# Side-chain changes in a nanobody modelled against a peptidoglycan binding domain-containing protein

The target is a peptidoglycan binding domain-containing protein from Sphingomonadales, and the sequence used may represent just one of its domains. The site is largely helical, with contributions from the N-terminus and loops, and it mixes hydrophobic and charged side chains.

Target sequence: MGPGIATGFLQRSLNALNRNGRDFTEIAVDRQIGGKTLAALQTFLQRRRPDGETILLKAVEALQGARYIKLAEQRPANEAFLYGWLAHRIS

The binder was a nanobody of 117 residues, numbered sequentially along the chain.

Starting design: QVQLAESGGGLVQPGGSLRLSCSASGGTDDLLRMGWYRQAPGKQRELVASILFFFGDVTNYADSVKGRFTISRDNVEKRVYLEMNNLKPEDTAVYYCNAHTLNGPYWGQGTQVTVSS

The two are predicted to dock like this:
């Protein structure tokens, strides 16, 4: 997974957790770490204490899992990889 | 898989200082965050401080340690430090290094910090 994909997951997760714009102005999902993304991240962490960071990382991880499911649906050979990834995550 | 190596715990008097260190090795290319949690007897494990690697090195601190503890990192070695100043008896706990990757969290074995007269 490249840094751009992880940044996109962060941006999507921040927007999804933003309580209809209550915590920050919704940000573009452009896969670039810029000032607006950093400000939203900082505001989220400040406003969603004490567990916000943990919840945010879980959301990012869920998007990674969804990506692996999509890859398995597209190519059956990826199914064993998905199974191993999920088994590691659940433990 | 990520391996974590912790050091720096010990016994210190109230008002004293300690520096914890943790290095991550192995599959660290997807490393999103490193940080420190602590667990005192009879209490749940709680976040102390963290630093987000991919996301502009944003730091996060528990309210109880703000202004006293500082997290920092060494980019080359995937290593973090926790500078603990003005230590108090309530800081007594096992401190755990944590690394969070896109493939899940990893934990160190823990290091004891004891603040006592």
């Amino acid at each position: 997974m490249g840094p751009g994909i992880a940044t996109g997951f962060l941006q999507r997760s921040l927007n999804a957790l933003n309580r209809n714009g209550r915590d920050f102005t919704e940000i573009a999902v452009d896969r670039q770490i810029g000032g607006k993304t950093l400000a939203a991240l900082q505001t989220f962490l400040q406003r969603r204490r004490p567990d916000g960071e943990t919840i945010l990382l879980k959301a990012v991880e869920a998007l990674q899992g969804a990506r692996y499911i999509k890859l398995a649906e597209q190519r059956p050979a990826n199914e064993a990889f998905l199974y191993g990834w999920l088994a590691h995550r659940i433990s | 898989q990520v391996q974590l190596a912790e050091s720096g715990g010990g016994l210190v008097q109230p008002g004293g200082s300690l520096r914890l260190s943790c290095s991550a090795s192995g599959g660290t290319d997807d490393l999103l965050r490193m940080g420190w949690y602590r667990q005192a007897p009879g209490k749940q494990r709680e976040l102390v401080a963290s630093i987000l690697f991919f996301f502009g090195d944003v730091t996060n601190y528990a309210d109880s340690v703000k202004g006293r503890f500082t997290i920092s990192r060494d980019n080359v070695e995937k290593r973090v430090y926790l500078e603990m100043n003005n230590l108090k008896p309530e800081d007594t706990a096992v401190y755990y290094c944590n690394a969070h990757t896109l493939n899940g969290p990893y934990w160190g074995q823990g290091t004891q910090v004891t603040v006592s007269s």

All structures and binding outcomes here were predicted by computation, and none was measured in an experiment.

In the starting model, the binder's R33 in CDR1 formed a salt bridge with target E53, and its S50 in CDR2 hydrogen-bonded to the same glutamate. Framework residues N60, Y61 and D63 engaged target R49. Hydrophobic CDR2 residues lay against target P3, L10 and L41, while CDR3 reached target M1, L57, W85 and H88. Each trial was made from, and compared with, the best design so far, called the working design.

## Trial 1: D30S/L102F/G104S

D30S/L102F/G104S was disfavored by the calculation. In CDR3, L102 had rested against target M1 and G104 had grazed target E61 and R89, while D30 in CDR1 only brushed M1. The variant could not be placed reliably, so the responsible change was unclear.

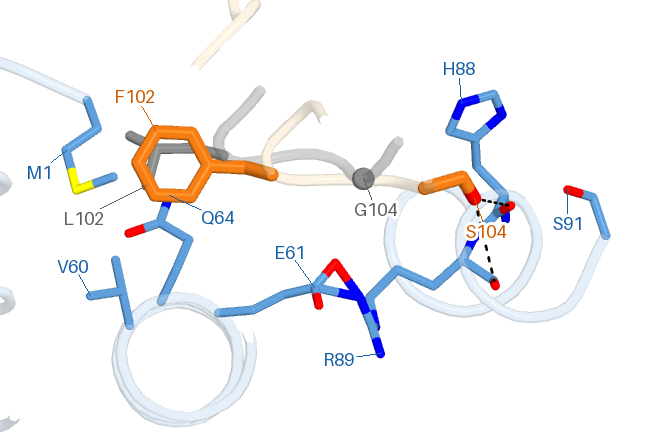
L102F and G104S near target M1, E61 and R89, with old side chains gray, new ones orange and target residues blue. The close-ups each come from a single predicted structure, whose polar contacts are dashed; some don't hold up in repeat predictions, and the text doesn't count them.

## Trial 2: F55W

The calculation favored F55W, which became the working design. The CDR2 phenylalanine had packed against target L10. Tryptophan kept that contact, reached target A6 and I33, and hydrogen-bonded to T7. Its larger ring probably covered more of this hydrophobic patch, and its indole NH supplied a donor that phenylalanine lacks. Elsewhere, binder L102 gained target F9, while binder V58 lost target L41 and Q42.

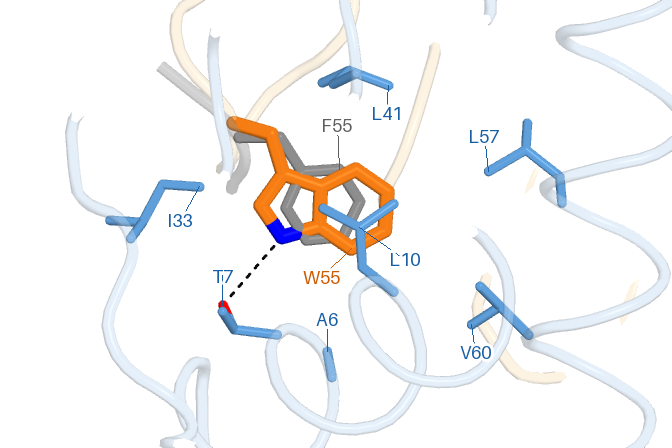
F55W beside target A6, T7, L10 and I33.

## Trial 3: F54M/G104R

F54M/G104R was favored by the calculation and carried forward. In CDR2, flexible methionine kept the phenylalanine's contact with target P3 and added A6. In CDR3, arginine lay against target H88, whereas glycine had made a backbone hydrogen bond to target E61. Binder V58 also regained its contacts, although binder L32 and Y106 lost packing. This trial alone could not apportion the gain.

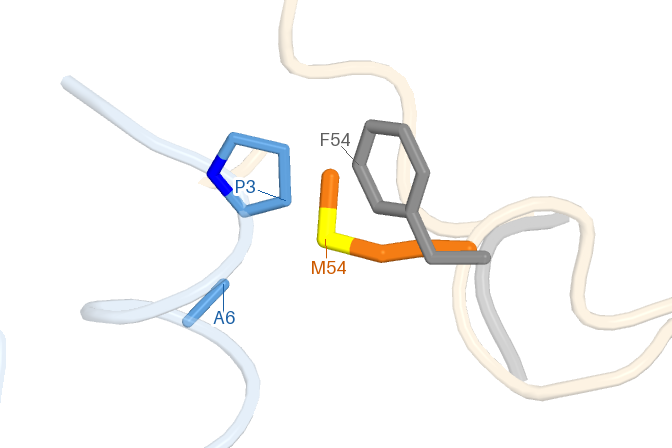
F54M beside target P3 and A6.

## Trial 4: L32I/W55Y/N103I

The calculation strongly disfavored L32I/W55Y/N103I and gave no dependable pose. L32 in CDR1 had made only glancing contacts, but W55 had covered the hydrophobic patch, and N103 in CDR3 had hydrogen-bonded to target Q64 and Y68. Tyrosine offers a smaller ring and isoleucine has no side-chain hydrogen-bonding group, so either loss may have mattered.

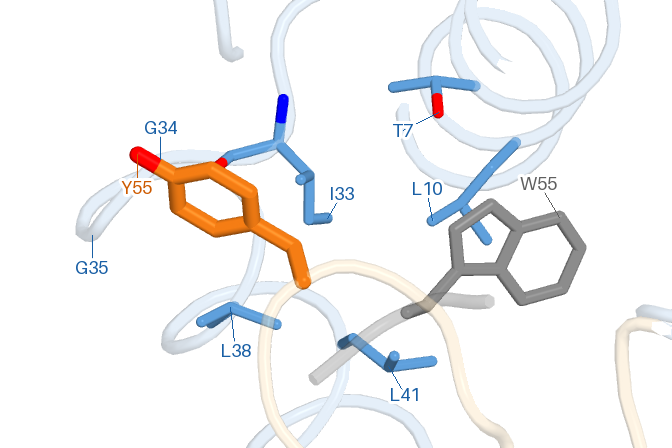
W55Y overlaid on the earlier pose, near target T7, L10 and I33.

## Trial 5: M54D/R104D

M54D/R104D was heavily disfavored, and its placement was uncertain. Binder M54 had packed against target P3 and A6, and binder R104 against target H88. Aspartate is short and costly to strip of water, so it probably made a poor replacement at one or both positions.

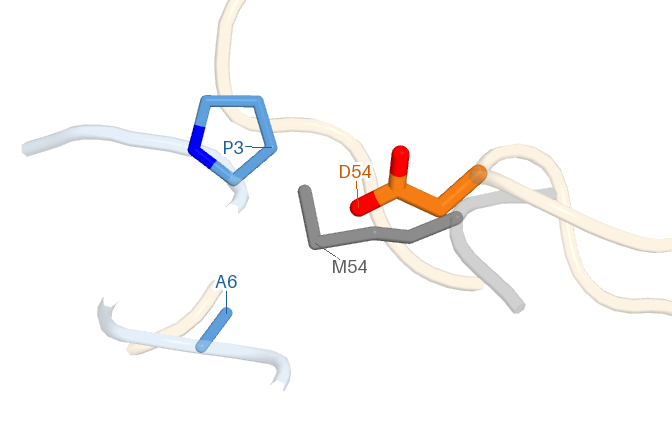
M54D overlaid on the earlier pose, near target P3 and A6.

## Trial 6: L32F/L52S/L102V

L32F/L52S/L102V was also strongly disfavored by the calculation, with no reliable complex. L52 in CDR2 had leaned on target L41, and binder L102 on target A6, F9 and Q64. Both became smaller, while the lightly engaged L32 grew. Lost packing and crowding were both possible, but could not be separated.

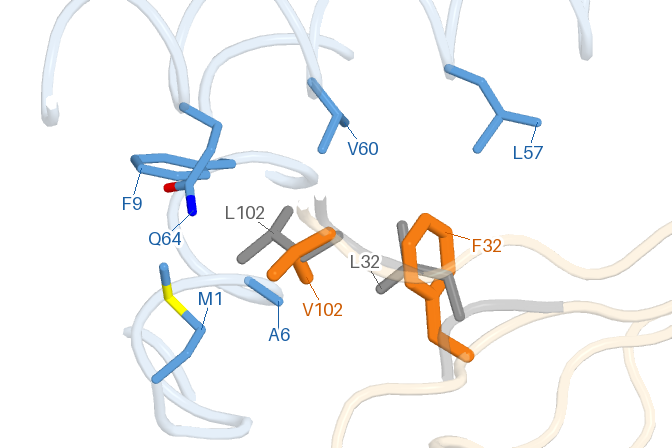
L102V and L32F overlaid on the earlier pose, near target A6, F9, L57 and Q64.

## Trial 7: L52I

The calculation disfavored L52I. Leucine had packed against target L41, whereas isoleucine only skimmed L41, L45 and E53. Binder W55 picked up L41, but binder M54 lost target P3 and binder L102 lost target F9 and Q64. Since these isomers differ in where they branch, shape seemed to matter here as well as hydrophobicity.

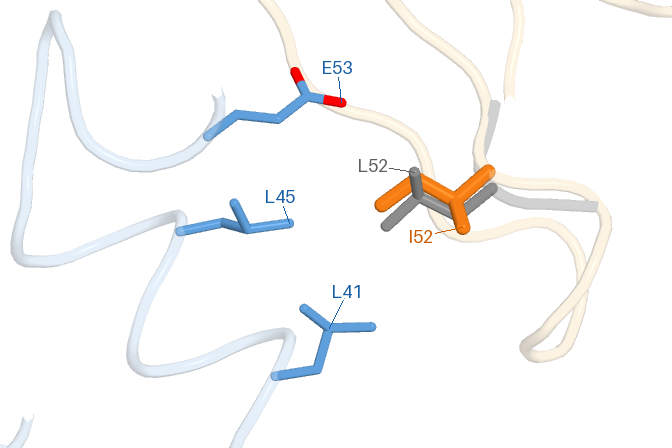
L52I beside target L41, L45 and E53.

## Trial 8: S50R/N103V

S50R/N103V was disfavored by a wide margin and could not be positioned with confidence. Binder S50 had hydrogen-bonded to target E53. Arginine could in principle pair with that glutamate, but it is far larger, and binder R33 already did so. Valine, meanwhile, could not reproduce the side-chain bonds from N103 to target Q64 and Y68.

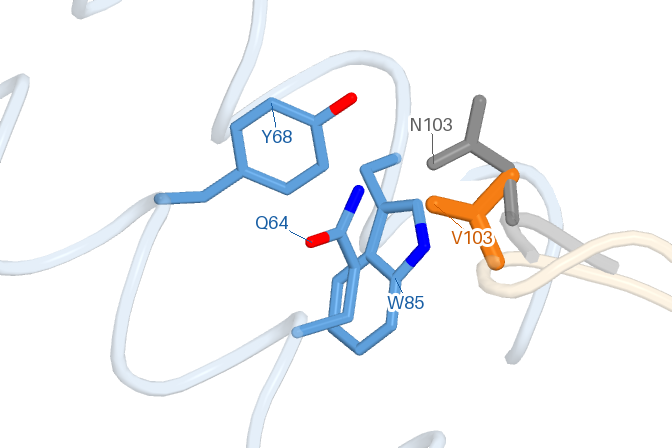
N103V overlaid on the earlier pose, near target Q64, Y68 and W85.

## Trial 9: W55F/N103H/R104G

The calculation disfavored W55F/N103H/R104G. Binder F55 retained target A6, L10 and I33 but lost V60 and the hydrogen bond to T7. Binder H103 packed against target Y68 and W85 and bonded to W85, giving up the bonds to Q64 and Y68. Glycine at 104 lost the packing on target H88. The missing hydrogen bonds were a plausible cause, though no change was isolated.

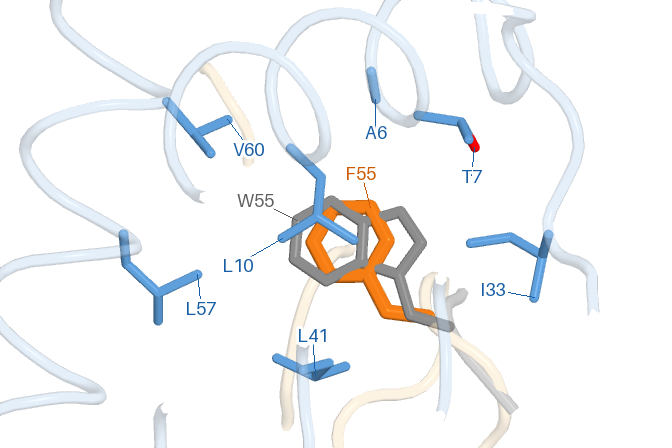
W55F among target A6, T7, L10, I33 and V60.

## Trial 10: R33L/L102W

R33L/L102W was sharply disfavored, and no trustworthy pose emerged. Leucine could not preserve the salt bridge from binder R33 to target E53. Tryptophan at 102 may also have been too bulky for the space that leucine had occupied beside target A6, F9 and Q64.

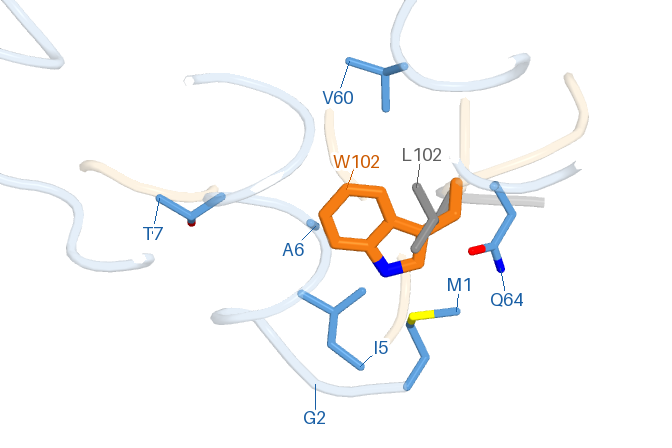
L102W overlaid on the earlier pose, near target M1, A6 and Q64.

## Trial 11: L52P/L102F/N103S

The calculation strongly disfavored L52P/L102F/N103S, leaving its binding mode unresolved. Proline replaced the leucine against target L41 and may have distorted CDR2. In CDR3, phenylalanine added bulk near target F9, and serine was perhaps too short to reach target Q64 and Y68 as asparagine had.

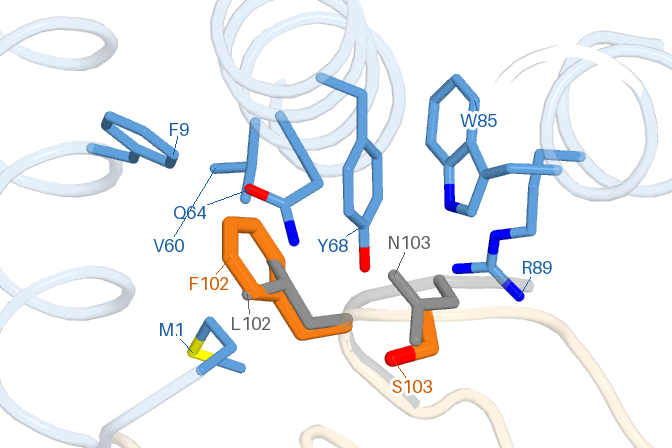
L102F and N103S near target F9, Q64, Y68 and W85.

## Trial 12: S50F/R104W

S50F/R104W was markedly disfavored and lacked a reliable pose. Phenylalanine removed the binder hydroxyl that had bonded to target E53, and tryptophan replaced the arginine against target H88. As in trial 8, a large residue at 50 accompanied a large decline, which suggested limited room there without proving it.

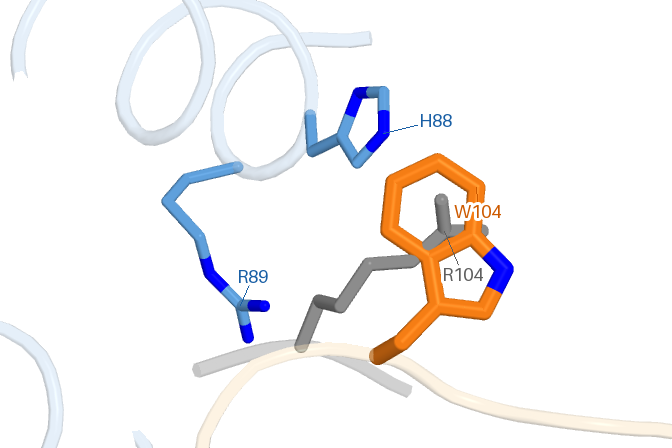
R104W beside target H88 and R89.

## Trial 13: D30S/W55F/L102R

D30S/W55F/L102R was strongly disfavored by the calculation, again without a settled pose. Binder D30 had had no stable contact to lose. Phenylalanine at 55, however, could not bond to target T7, and arginine at 102 brought a charge to where leucine had met the nonpolar target residues A6 and F9.

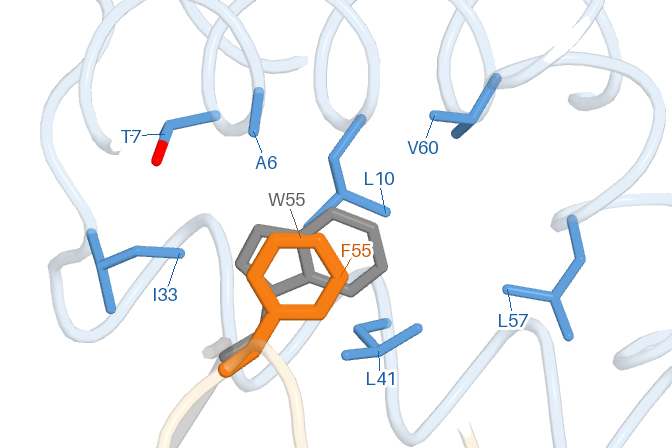
W55F near target A6, T7, L10 and I33.

## Trial 14: V58T/H100R/L102V

The calculation favored V58T/H100R/L102V, and it became the working design. In CDR2, valine had packed against target L41 and Q42, while the similarly sized threonine hydrogen-bonded to Q42 and packed against L45. In CDR3, R100 kept the histidine's contact with target L57 and added a salt bridge to E61. V102 retained target F9 and Q64, exchanging A6 for M1.

Binder R33 also gained a hydrogen bond to target T54, while binder L52 moved from target L41 to E53. The new polar pairings may explain the gain, although no single change could be credited. L102V had also appeared in trial 6, a reminder that a combined result does not judge each component.

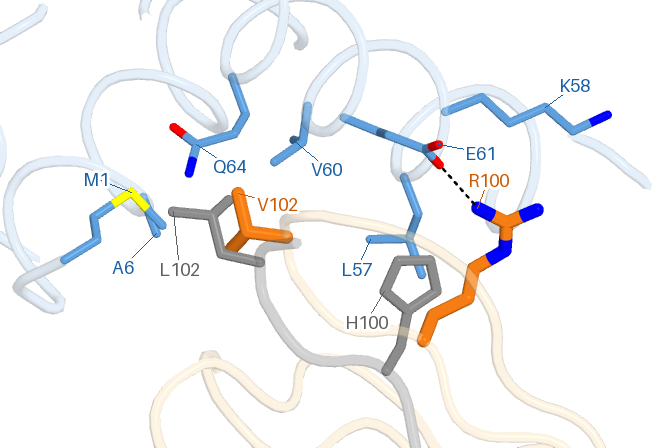
L102V and H100R near target M1, L57, E61 and Q64.

## Trial 15: L52S/R104N

L52S/R104N was heavily disfavored by the calculation. Binder L52 had packed against target E53, but serine made no lasting contact. Binder R104 had lain along target H88 and R89 and bonded to the H88 backbone, whereas asparagine scarcely reached them. Binder L32, R33 and M54 also lost contacts. L52S was shared with trial 6, which made it a suspect.

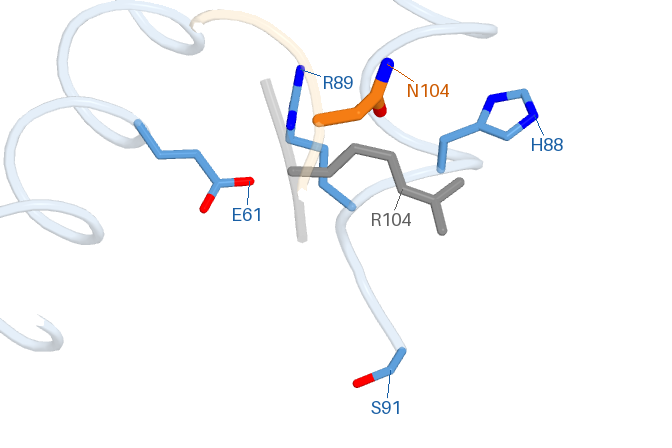
R104N beside target H88 and R89.

## Trial 16: W55M

The calculation strongly disfavored W55M, and the variant had no reliable placement. The binder's tryptophan had spanned target A6, T7, L10, I33, L57 and V60 and hydrogen-bonded to T7. Methionine is hydrophobic too, so this isolated change suggested that the broad ring, its donor or both were needed.

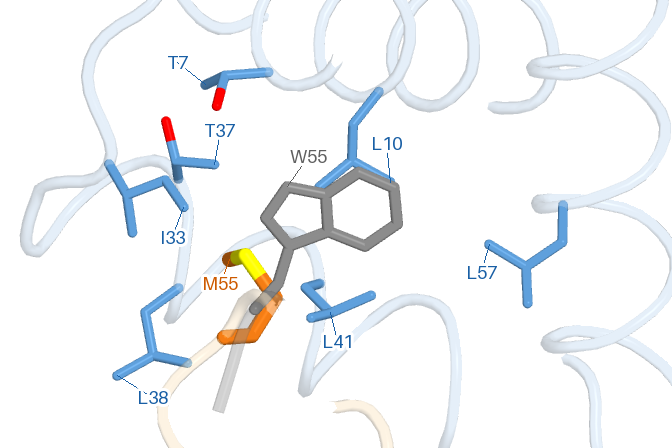
W55M overlaid on the earlier pose, near target T7, L10, I33 and L57.

## Trial 17: T58V/V102N

T58V/V102N was disfavored, and the binder shifted on the target. Valine at 58 returned to target L41 and Q42 but could not keep the hydrogen bond to Q42. Asparagine at 102 stayed against target M1 and bonded to its backbone, but lost F9 and Q64. Binder R33 also lost its bond to target T54. The new contacts apparently did not repay these losses.

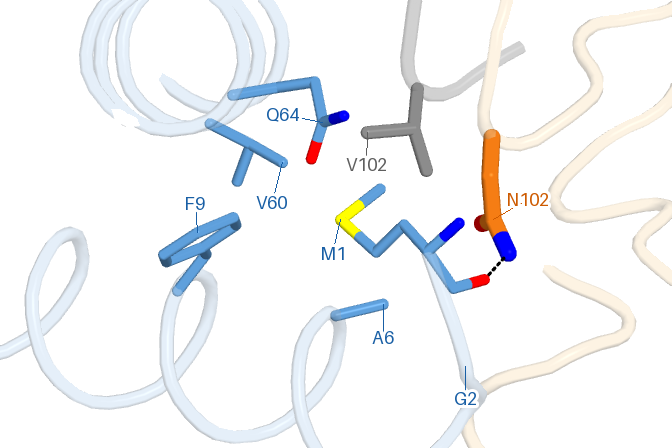
V102N near target M1, F9 and Q64.

## Trial 18: R104G

R104G was neither favored nor disfavored by the calculation, and the working design kept its arginine. Glycine gave up the packing on target H88 and R89 and the bond to the H88 backbone, merely brushing E61. Binder W55 also lost target L57 and V60. The contacts did not explain the unchanged outcome. The result hinted that F54M mattered more in trial 3, and L52S in trial 15, although neither was tested alone.

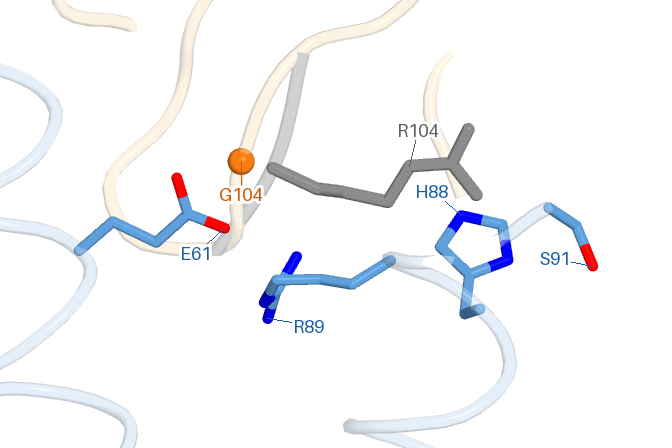
R104G near target E61, H88 and R89.

## The resulting design

The best design came from trial 14 and carried F54M/F55W/V58T/H100R/L102V/G104R. The calculation favored it greatly over the starting design, though its predicted interface was only moderately confident.

Final design: QVQLAESGGGLVQPGGSLRLSCSASGGTDDLLRMGWYRQAPGKQRELVASILFMWGDTTNYADSVKGRFTISRDNVEKRVYLEMNNLKPEDTAVYYCNARTVNRPYWGQGTQVTVSS

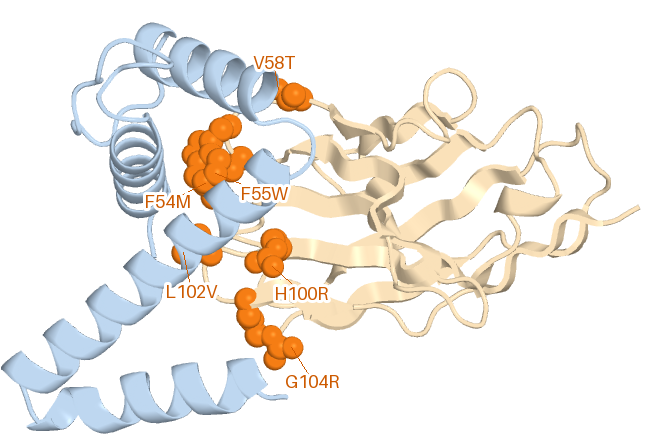
The whole final complex, with the target pale blue, the binder pale orange and side chains that differ from the start as orange spheres.

## What the predictions favor at this site

The clearest predicted preference was for tryptophan at binder position 55, covering the target patch around A6, L10 and I33 and bonding to T7. Leucine was preferred to isoleucine at 52, and every variant replacing it fared worse.

The remaining preferences rest on combined changes. The predictions favored keeping binder R33 and a small S50 at target E53, and N103 near target Q64 and W85. They supported methionine at 54 against target A6, threonine at 58 for target Q42, arginine at 100 for target E61, and a modest aliphatic residue at 102 beside target F9. The framework contacts with target R49 persisted but were never tested, and arginine at 104 appeared dispensable.

The predictions argued against smaller residues at 55 and, less directly, against bulk at 50, aromatic or polar residues at 102, aliphatic residues at 103, and the pair of aspartates at 54 and 104.